Recognition of the BAZ1B bromodomain by an antibody Fv

An arginine in a loop of the bromodomain of human tyrosine-protein kinase BAZ1B is the most distinctive residue of this site, because both chains of the starting antibody Fv meet it. All structures and changes in binding described here come from computation, and none has been measured.

Target sequence: RRQSLELQKCEEILHKIVKYRFSWPFREPVTRDEAEDYYDVITHPMDFQTVQNKCSCGSYRSVQEFLTDMKQVFTNAEVYNCRGSHVLSCMVKTEQCLVALLHKH

Starting design: VH: QITLKESGPTLVKPTQTLTLTCTFSGFSLSKNLIEISWIRQPPGKALEWLALIYTPSNVENNPSLKSRLTVTKDTSKNQVVLTMTNMDPVDTATYYCARHSDSGSIKYWGQGTLVTVSS VL: DIQMTQSPSSLSTSVGDRVTITCRASQGINNDLAWYQQKPGKAPKLLIYEASTLQSGVASRFSGSGSGTDFTFTISSLQPEDVATYFCQQVYEFPLTFGQGTKLEIK

The predicted pose of the binder on its target:
Amino acid sequence: RRQSLELQKCEEILHKIVKYRFSWPFREPVTRDEAEDYYDVITHPMDFQTVQNKCSCGSYRSVQEFLTDMKQVFTNAEVYNCRGSHVLSCMVKTEQCLVALLHKH
Amino acid sequence: QITLKESGPTLVKPTQTLTLTCTFSGFSLSKNLIEISWIRQPPGKALEWLALIYTPSNVENNPSLKSRLTVTKDTSKNQVVLTMTNMDPVDTATYYCARHSDSGSIKYWGQGTLVTVSS
Amino acid sequence: DIQMTQSPSSLSTSVGDRVTITCRASQGINNDLAWYQQKPGKAPKLLIYEASTLQSGVASRFSGSGSGTDFTFTISSLQPEDVATYFCQQVYEFPLTFGQGTKLEIK
């Protein structure tokens, strides 16, 4: 019951992150048209639409499972993208936004 | 020198579809992925953000206008195109294309083109 | 949607005076705020980004401050060429939104 309320807050935080100005690279699964070798490099793909789907289907049993997926989005960006790239700049800003939202909730 | 220029019709009748083209000089869309917005300003009124495009598959539309807007990139012509359906006299405004910086602010603006919607 | 409210809507003052314009966001936007200058018949020009950072090539008499919801734009000593309309814009979340503008005139 307490975990269900916390997971509801996680979904609210996700909705705010998706609206965030710099979250656009992470909102949907990466396509091979965008990055041909992506799935050769990234073994655990994750994106905010997939997280939203899992929230909607009740797939998360705990806040930790939600946060693990959110962190996977940022870890994948660090692994795939060169330092100084626009996507990595967006990742840093989006992660900071998430941390700020988690402190509020 | 980076410049942006809007082109398209200056007079449109109600219910018609507006198509505006933003043409870039001083850099190449095919070699650079950058964030481009369309913004409008009714005469004497505030600016209104319409849409932002990053890649052909990543477009953000103002939700108040989402069903009416289509934004595309044509990298071979170095252009971004706005299509807005079902025009109405309230849509009379100067339309700008604009390039965002990494901060999210808008560093480069086109000169703007006034589009009048009337019978 | 985040509303941006500017104050005042218009202002008339003298050359050399200090000018202050405020911008309030309906929710927190951290420092994701820009200030623009727009002269009649022209596109806006970026003056300040990230609330307080002066854009390259912009005169040092322009400054900005604030974070969260309350932001201030200042001209330390008004010059004749500063006659324009000034807008704030939040760039924190979509849809991006502008303040309604402040028209600045010289007496």
């Amino acid at each position: 019951r307490r975990q269900s309320l916390e997971l509801q807050k996680c979904e609210e935080i996700l909705h705010k992150i998706v609206k965030y100005r710099f979250s656009w690279p992470f909102r949907e699964p990466v396509t091979r048209d965008e990055a041909e070798d992506y799935y050769d490099v990234i073994t655990h793909p994750m994106d905010f639409q997939t997280v939203q789907n899992k929230c909607s289907c009740g797939s998360y049993r705990s806040v930790q499972e939600f946060l693990t997926d959110m962190k996977q989005v940022f870890t994948n960006a660090e692994v795939y993208n060169c330092r100084g790239s626009h996507v990595l700049s967006c990742m840093v800003k989006t992660e900071q936004c998430l941390v700020a939202l988690l402190h509020k909730h | 020198q980076i410049t942006l220029k809007e082109s398209g019709p200056t007079l449109v009748k109600p219910t018609q579809t507006l198509t505006l083209t933003c043409t870039f000089s001083g850099f190449s869309l095919s070699k650079n992925l950058i964030e481009i917005s369309w913004i409008r300003q009714p005469p004497g009124k505030a600016l209104e953000w319409l849409a932002l495009i990053y890649t052909p598959s990543n477009v953000e539309n103002n939700p108040s206008l989402k069903s009416r807007l289509t934004v595309t990139k044509d990298t071979s012509k170095n252009q971004v195109v706005l299509t807005m359906t079902n025009m109405d006299p309230v849509d009379t405004a100067t339309y700008y294309c604009a390039r965002h910086s990494d901060s999210g602010s808008i560093k480069y603006w086109g000169q703007g083109t006034l589009v009048t919607v009337s019978s | 949607d985040i509303q941006m409210t500017q104050s005042p809507s218009s202002l008339s003052t003298s050359v050399g005076d200090r000018v202050t314009i405020t911008c309030r966001a309906s929710q927190g936007i951290n420092n994701d705020l820009a200030w623009y200058q727009q002269k009649p018949g022209k596109a806006p020009k970026l003056l300040i980004y990230e609330a307080s950072t002066l854009q390259s090539g912009v005169a040092s008499r322009f400054s900005g401050s604030g974070s969260g919801t309350d932001f201030t734009f200042t001209i330390s000593s008004l010059q004749p060429e500063d006659v324009a309309t000034y807008f704030c814009q939040q760039v924190y979340e979509f849809p991006l939104t502008f303040g309604q503008g402040t028209k600045l005139e010289i007496k």

Residues are numbered sequentially along each chain, not by an antibody convention. The arginine, target Arg21, forms a salt bridge with heavy-chain Glu35, a hydrogen bond with heavy-chain His100 and a backbone hydrogen bond with light-chain Tyr92. Around it, the heavy chain reaches target Trp24, Arg27, Glu34 and His86, while the light chain meets target Lys19, Tyr20 and Cys97. Each variant is built from and compared with the baseline, the best design up to that point.

1. Replacing heavy-chain Asn58 with His and heavy-chain Gly104 with Ser is predicted to weaken binding, though with some doubt. His58 rests against target Trp24 as Asn did, and Ser104 presses on target Arg21 and Phe22, which glycine only grazed. The light chain gains salt bridges to target Lys19 and Lys93, but heavy-chain hydrogen bonds to target Trp24, Glu34 and His86 disappear. These losses may outweigh the gains. Neither replacement can be judged separately, and neither is kept.

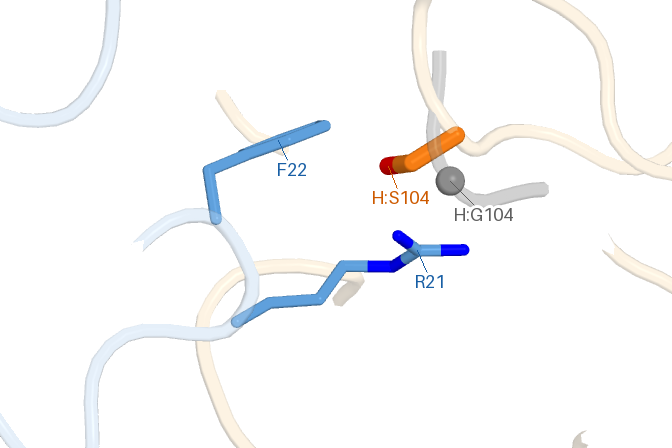
Heavy-chain Gly104 to Ser beside target Arg21 and Phe22, with the old residue in gray, the new side chain in orange and the target residues in blue. Dashes in these pictures mark polar contacts in a single prediction; the discussion ignores those that don't recur across predictions.

2. With light-chain Tyr92 changed to Trp, the prediction is that binding probably weakens. The larger ring in CDR-L3 still lies against target Tyr20 and Cys97, and the backbone hydrogen bond to target Arg21 survives. Heavy-chain Asp102 even gains a hydrogen bond to target His86, so the contacts do not explain the result. Tyr92 stays.

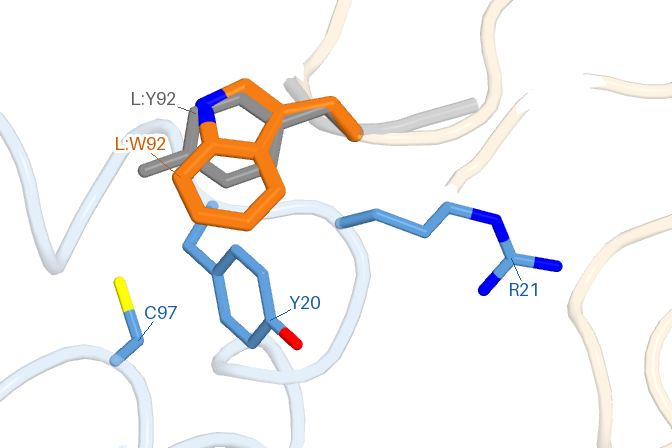
Light-chain Tyr92 to Trp, with target Tyr20, Arg21 and Cys97.

3. A variant combining heavy-chain Tyr54 to Leu with heavy-chain Gly104 to Tyr is predicted to bind far more weakly. In the baseline, Tyr54 leans on target Trp24, but the variant yields no reliable bound arrangement to compare. A bulky ring in place of glycine might crowd the interface or distort CDR-H3, although its effect cannot be separated from that of Leu54. Both are discarded.

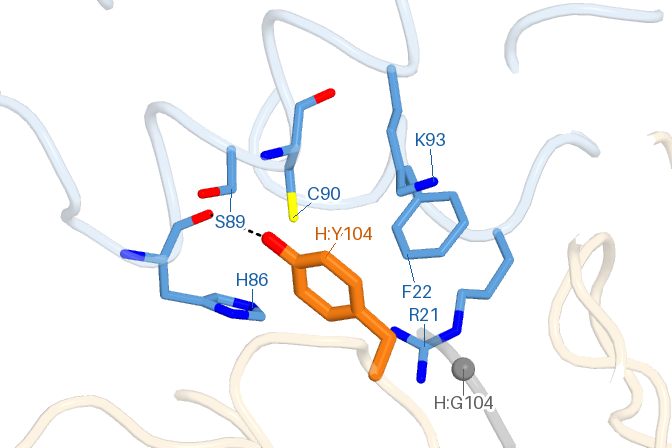
Heavy-chain Gly104 to Tyr, with target Arg21, Phe22, His86, Ser89, Cys90 and Lys93.

4. Heavy-chain Glu60 to Tyr is predicted to strengthen binding. This CDR-H2 position gives up a salt bridge with target Arg27, and the new ring only brushes that residue and target Trp24. Elsewhere, heavy-chain Asp102 gains a hydrogen bond to target His86 and contact with target Ser89, and light-chain Asp32 gains a hydrogen bond to target Tyr20. Hydrogen bonds to target Glu34 and Lys19 are lost. The benefit may come from a resettling of the whole interface, and a salt bridge often repays little beyond the cost of removing water from its charges. Tyr60 enters the baseline.

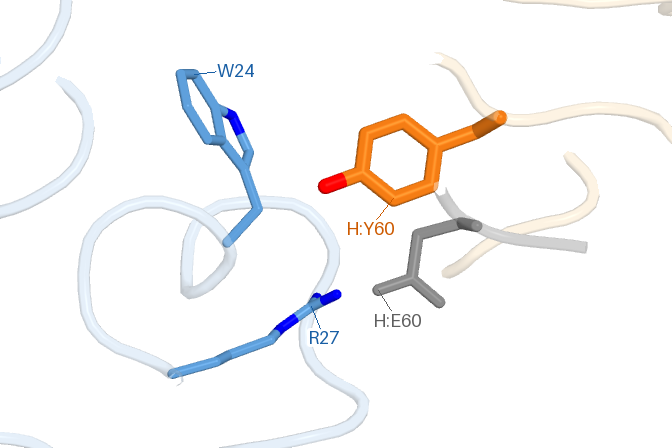
Heavy-chain Glu60 to Tyr, with target Trp24 and Arg27.

5. Predicted binding is essentially unchanged by heavy-chain Asn58 to Leu. Either side chain sits against target Trp24. Heavy-chain Tyr60 acquires a hydrogen bond to target Arg27, while heavy-chain Glu35 loses its packing against target His86. A more hydrophobic residue seems to add little at this part of the tryptophan, and Asn58 is retained.

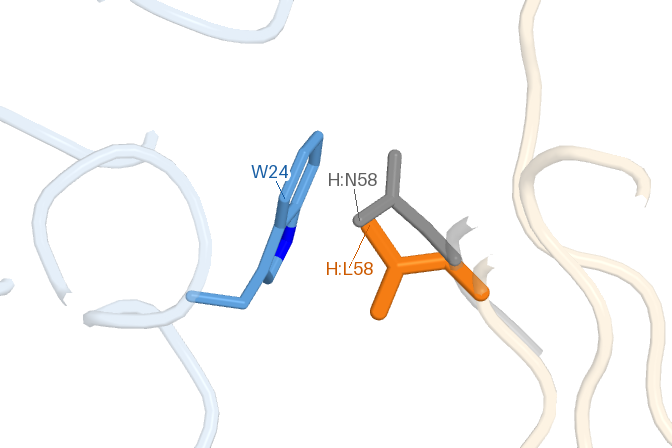
Heavy-chain Asn58 to Leu, with target Trp24.

6. Together, heavy-chain Tyr54 to Ile and heavy-chain Asp102 to Tyr give a variant predicted to bind more tightly. Ile54 keeps the contact with target Trp24 but lets go of target His86. In CDR-H3, Tyr102 exchanges the aspartate's hydrogen bonds to target His86 and Ser89 for packing across Ser85, His86 and Ser89. Heavy-chain Leu33 now touches target His86 and hydrogen-bonds to it through the backbone, and heavy-chain Tyr60 bonds to target Arg27. A closer fit around the histidine is a plausible cause, but the credit belongs to the pair. Both are carried forward.

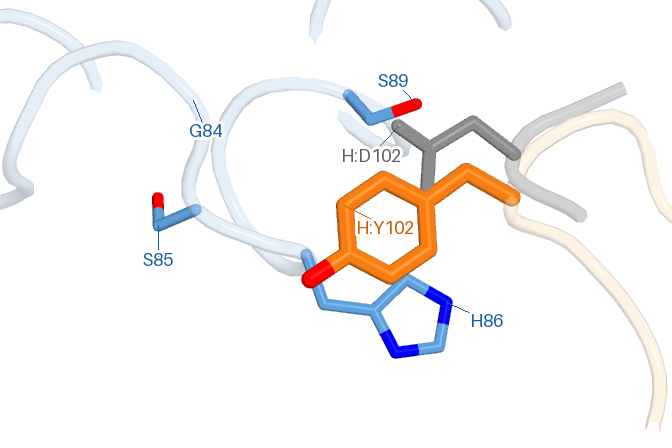
Heavy-chain Asp102 to Tyr, with target Gly84, Ser85, His86 and Ser89.

7. Heavy-chain Leu33 to Trp, paired with heavy-chain Tyr60 to Asp, is predicted to weaken binding. In CDR-H1, Trp33 still meets target Trp24 and His86 and extends to Val87, but the backbone hydrogen bond to His86 is gone. Asp60 loses the tyrosine's bond to target Arg27 and finds no lasting partner, despite its complementary charge. Heavy-chain Asn58 and Tyr102 also slip away from target Trp24 and Ser85, respectively. The large ring may displace its neighbors, or the aspartate may be too short. The baseline stands.

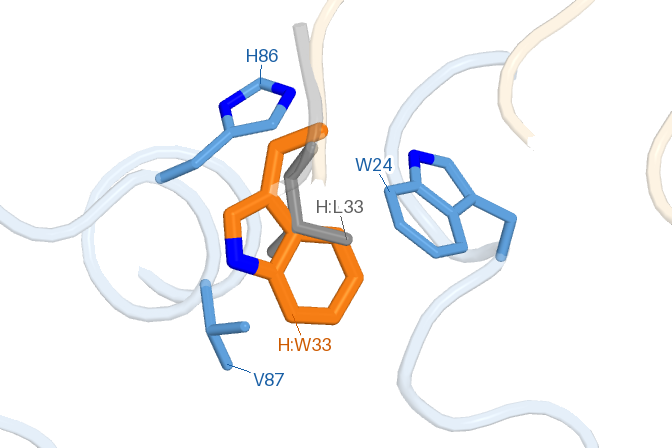
Heavy-chain Leu33 to Trp, with target Trp24, His86 and Val87.

8. Changing heavy-chain Ile54 to Trp and light-chain Tyr92 to Val is predicted to weaken binding greatly. In the baseline, Ile54 contacts target Trp24, while Tyr92 covers target Tyr20 and Cys97 and shares a backbone hydrogen bond with Arg21. No dependable model of the new complex emerges. Too much bulk on one side and too little on the other is a possible reading, though either change alone could be responsible. Neither is adopted.

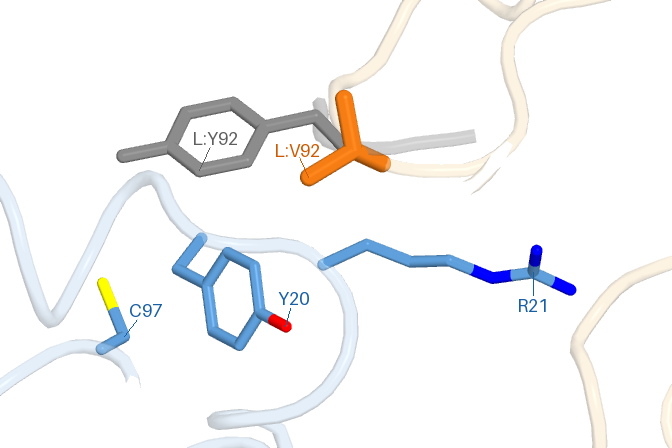
Light-chain Tyr92 to Val, with target Tyr20, Arg21 and Cys97.

9. The variant with heavy-chain His100 changed to Tyr is predicted to bind about as tightly as the baseline. Packing against target Arg21 takes the place of a hydrogen bond to it. The backbone of heavy-chain Ser103 gains a hydrogen bond to target Lys93, while heavy-chain Leu33 loses its bond to target His86 and heavy-chain Tyr102 leaves target Ser85. The exchanges appear to cancel, and His100 remains.

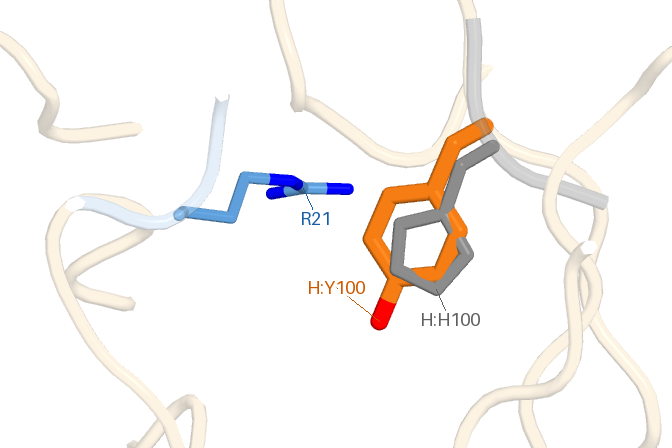
Heavy-chain His100 to Tyr, with target Arg21.

10. Light-chain Asn30 to Leu is predicted to strengthen binding slightly. The asparagine in CDR-L1 makes only glancing contact with target Cys97 and Ala100, whereas leucine settles against target Tyr20 and Cys97. An aromatic ring and a cysteine offer a largely nonpolar surface, which probably suits a hydrocarbon side chain better than an amide. Leu30 joins the baseline.

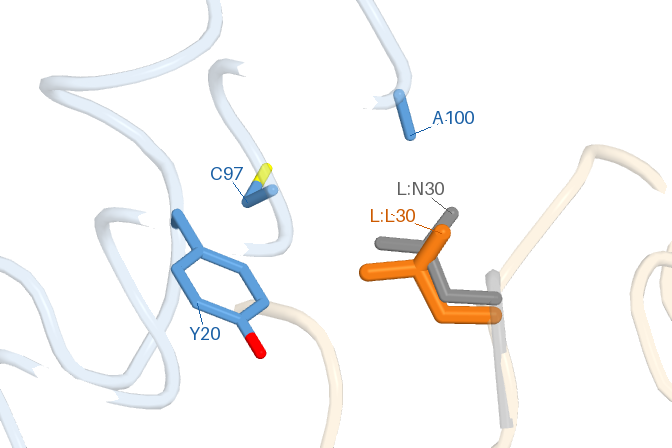
Light-chain Asn30 to Leu, with target Tyr20, Cys97 and Ala100.

11. With heavy-chain Leu52 to Met and light-chain Glu50 to Ala, the Fv is predicted to bind slightly more weakly. Met52 lies against target Arg21, which leucine scarcely reached, but Ala50 cannot keep the glutamate's salt bridge to target Lys93. Heavy-chain His100 and Leu33 lose their hydrogen bonds to target Arg21 and His86, respectively, while heavy-chain Glu35 gains one to target Trp24. The added packing apparently falls short of repaying the lost polar contacts. The pair is set aside.

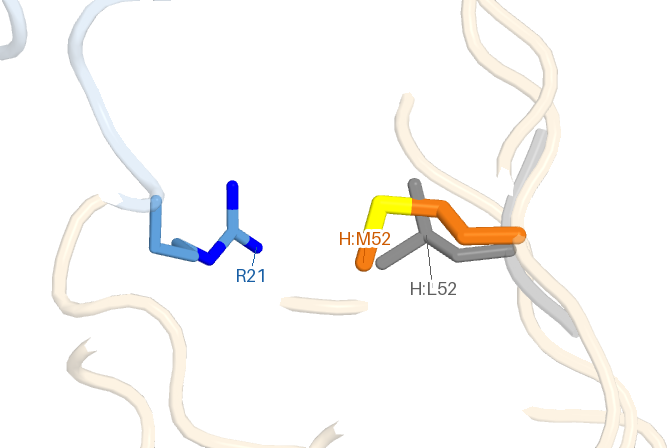
Heavy-chain Leu52 to Met, with target Arg21.

12. Light-chain Phe94 to Glu leaves predicted binding much the same. The phenyl ring in CDR-L3 rests on target Arg21, whereas the glutamate only skims target Lys19 and Arg21 and forms a salt bridge with neither. Heavy-chain Leu52 moves against Arg21, perhaps compensating, and heavy-chain contacts around target Trp24 and His86 shift or drop out. The baseline keeps Phe94.

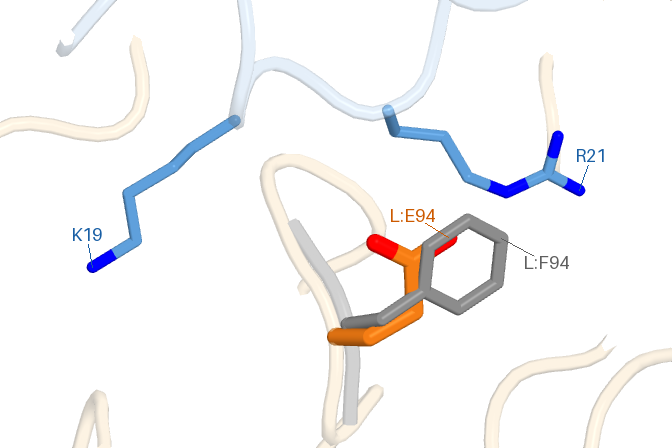
Light-chain Phe94 to Glu, with target Lys19 and Arg21.

13. Combining heavy-chain Tyr102 to Leu with light-chain Leu96 to Tyr is predicted to weaken binding. Leu102 holds target His86 and Ser89 but no longer reaches Ser85. Tyr96 contacts target Arg21 more fully than leucine did and hydrogen-bonds to it, yet heavy-chain His100 loses its own bond to that arginine, as does heavy-chain Tyr60 with target Arg27. The new partner for Arg21 may simply displace an existing one, although the two replacements are not separated here. Neither is kept.

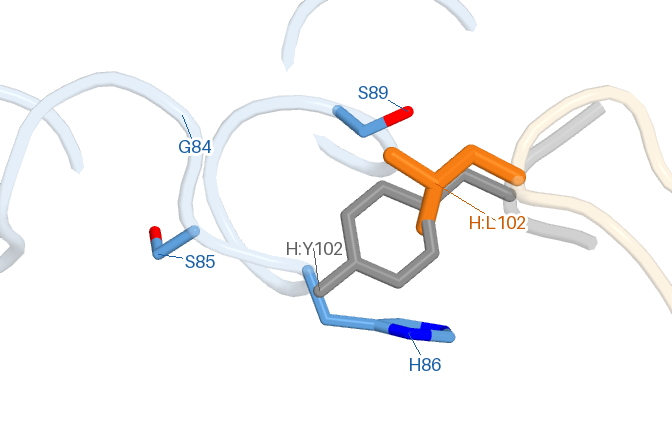
Heavy-chain Tyr102 to Leu, with target Gly84, Ser85, His86 and Ser89.

14. Heavy-chain Tyr102 to Asn is predicted to make little difference to binding. Asparagine hydrogen-bonds to target His86 and Ser89 and stays against Ser89, in place of the ring's broader packing. Heavy-chain Leu33 loses its backbone bond to target His86. This polar patch seems to accept a neutral amide as readily as a ring, which suggests that the ring is not essential to the gain in variant 6. Tyr102 is retained.

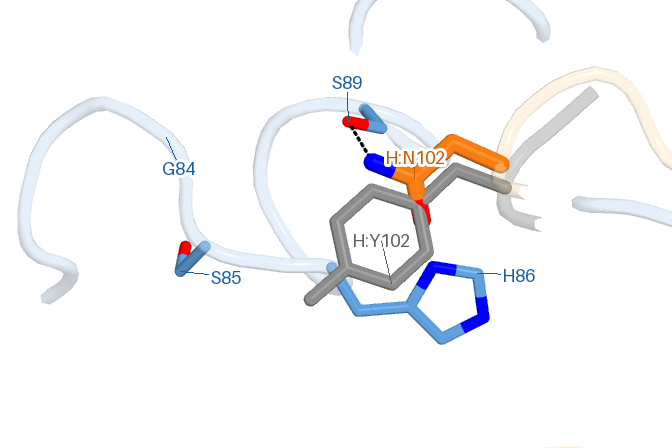
Heavy-chain Tyr102 to Asn, with target Gly84, Ser85, His86 and Ser89.

The best design overall is variant 10, which carries heavy-chain Tyr54 to Ile, Glu60 to Tyr and Asp102 to Tyr, together with light-chain Asn30 to Leu. It is predicted to bind far more tightly than the starting design, and its interface is modelled with confidence.

Final design: VH: QITLKESGPTLVKPTQTLTLTCTFSGFSLSKNLIEISWIRQPPGKALEWLALIITPSNVYNNPSLKSRLTVTKDTSKNQVVLTMTNMDPVDTATYYCARHSYSGSIKYWGQGTLVTVSS VL: DIQMTQSPSSLSTSVGDRVTITCRASQGILNDLAWYQQKPGKAPKLLIYEASTLQSGVASRFSGSGSGTDFTFTISSLQPEDVATYFCQQVYEFPLTFGQGTKLEIK

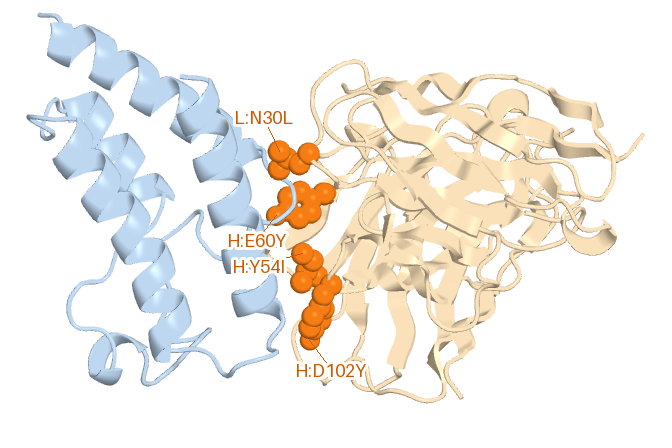
The whole final complex, with the target in pale blue, the binder in pale orange and the side chains that differ from the start as orange spheres.

The predictions favor a binder that holds target Arg21 from both chains, through an acid at heavy-chain 35, His or Tyr at heavy-chain 100 and the backbone of light-chain Tyr92. On one flank, they favor light-chain Leu30 against target Tyr20 and Cys97, with light-chain Asp32 and Glu50 paired with target Lys93. On the other, the preferred design places medium-sized aliphatic residues at heavy-chain 33 and 54 against target Trp24, tyrosine at heavy-chain 60 beside target Arg27, and Tyr or Asn at heavy-chain 102 over target His86 and Ser89. Heavy-chain 58 tolerates Leu, and light-chain 94 tolerates Glu.

The predictions argue against an acid at heavy-chain 60, despite the nearby arginine, and probably against Trp at light-chain 92. Enlarging heavy-chain Gly104, placing Trp at heavy-chain 33 or 54, shrinking light-chain Tyr92, removing the charge of light-chain Glu50 and placing Tyr at light-chain 96 all accompany weaker predicted binding, although each is seen only alongside a second replacement.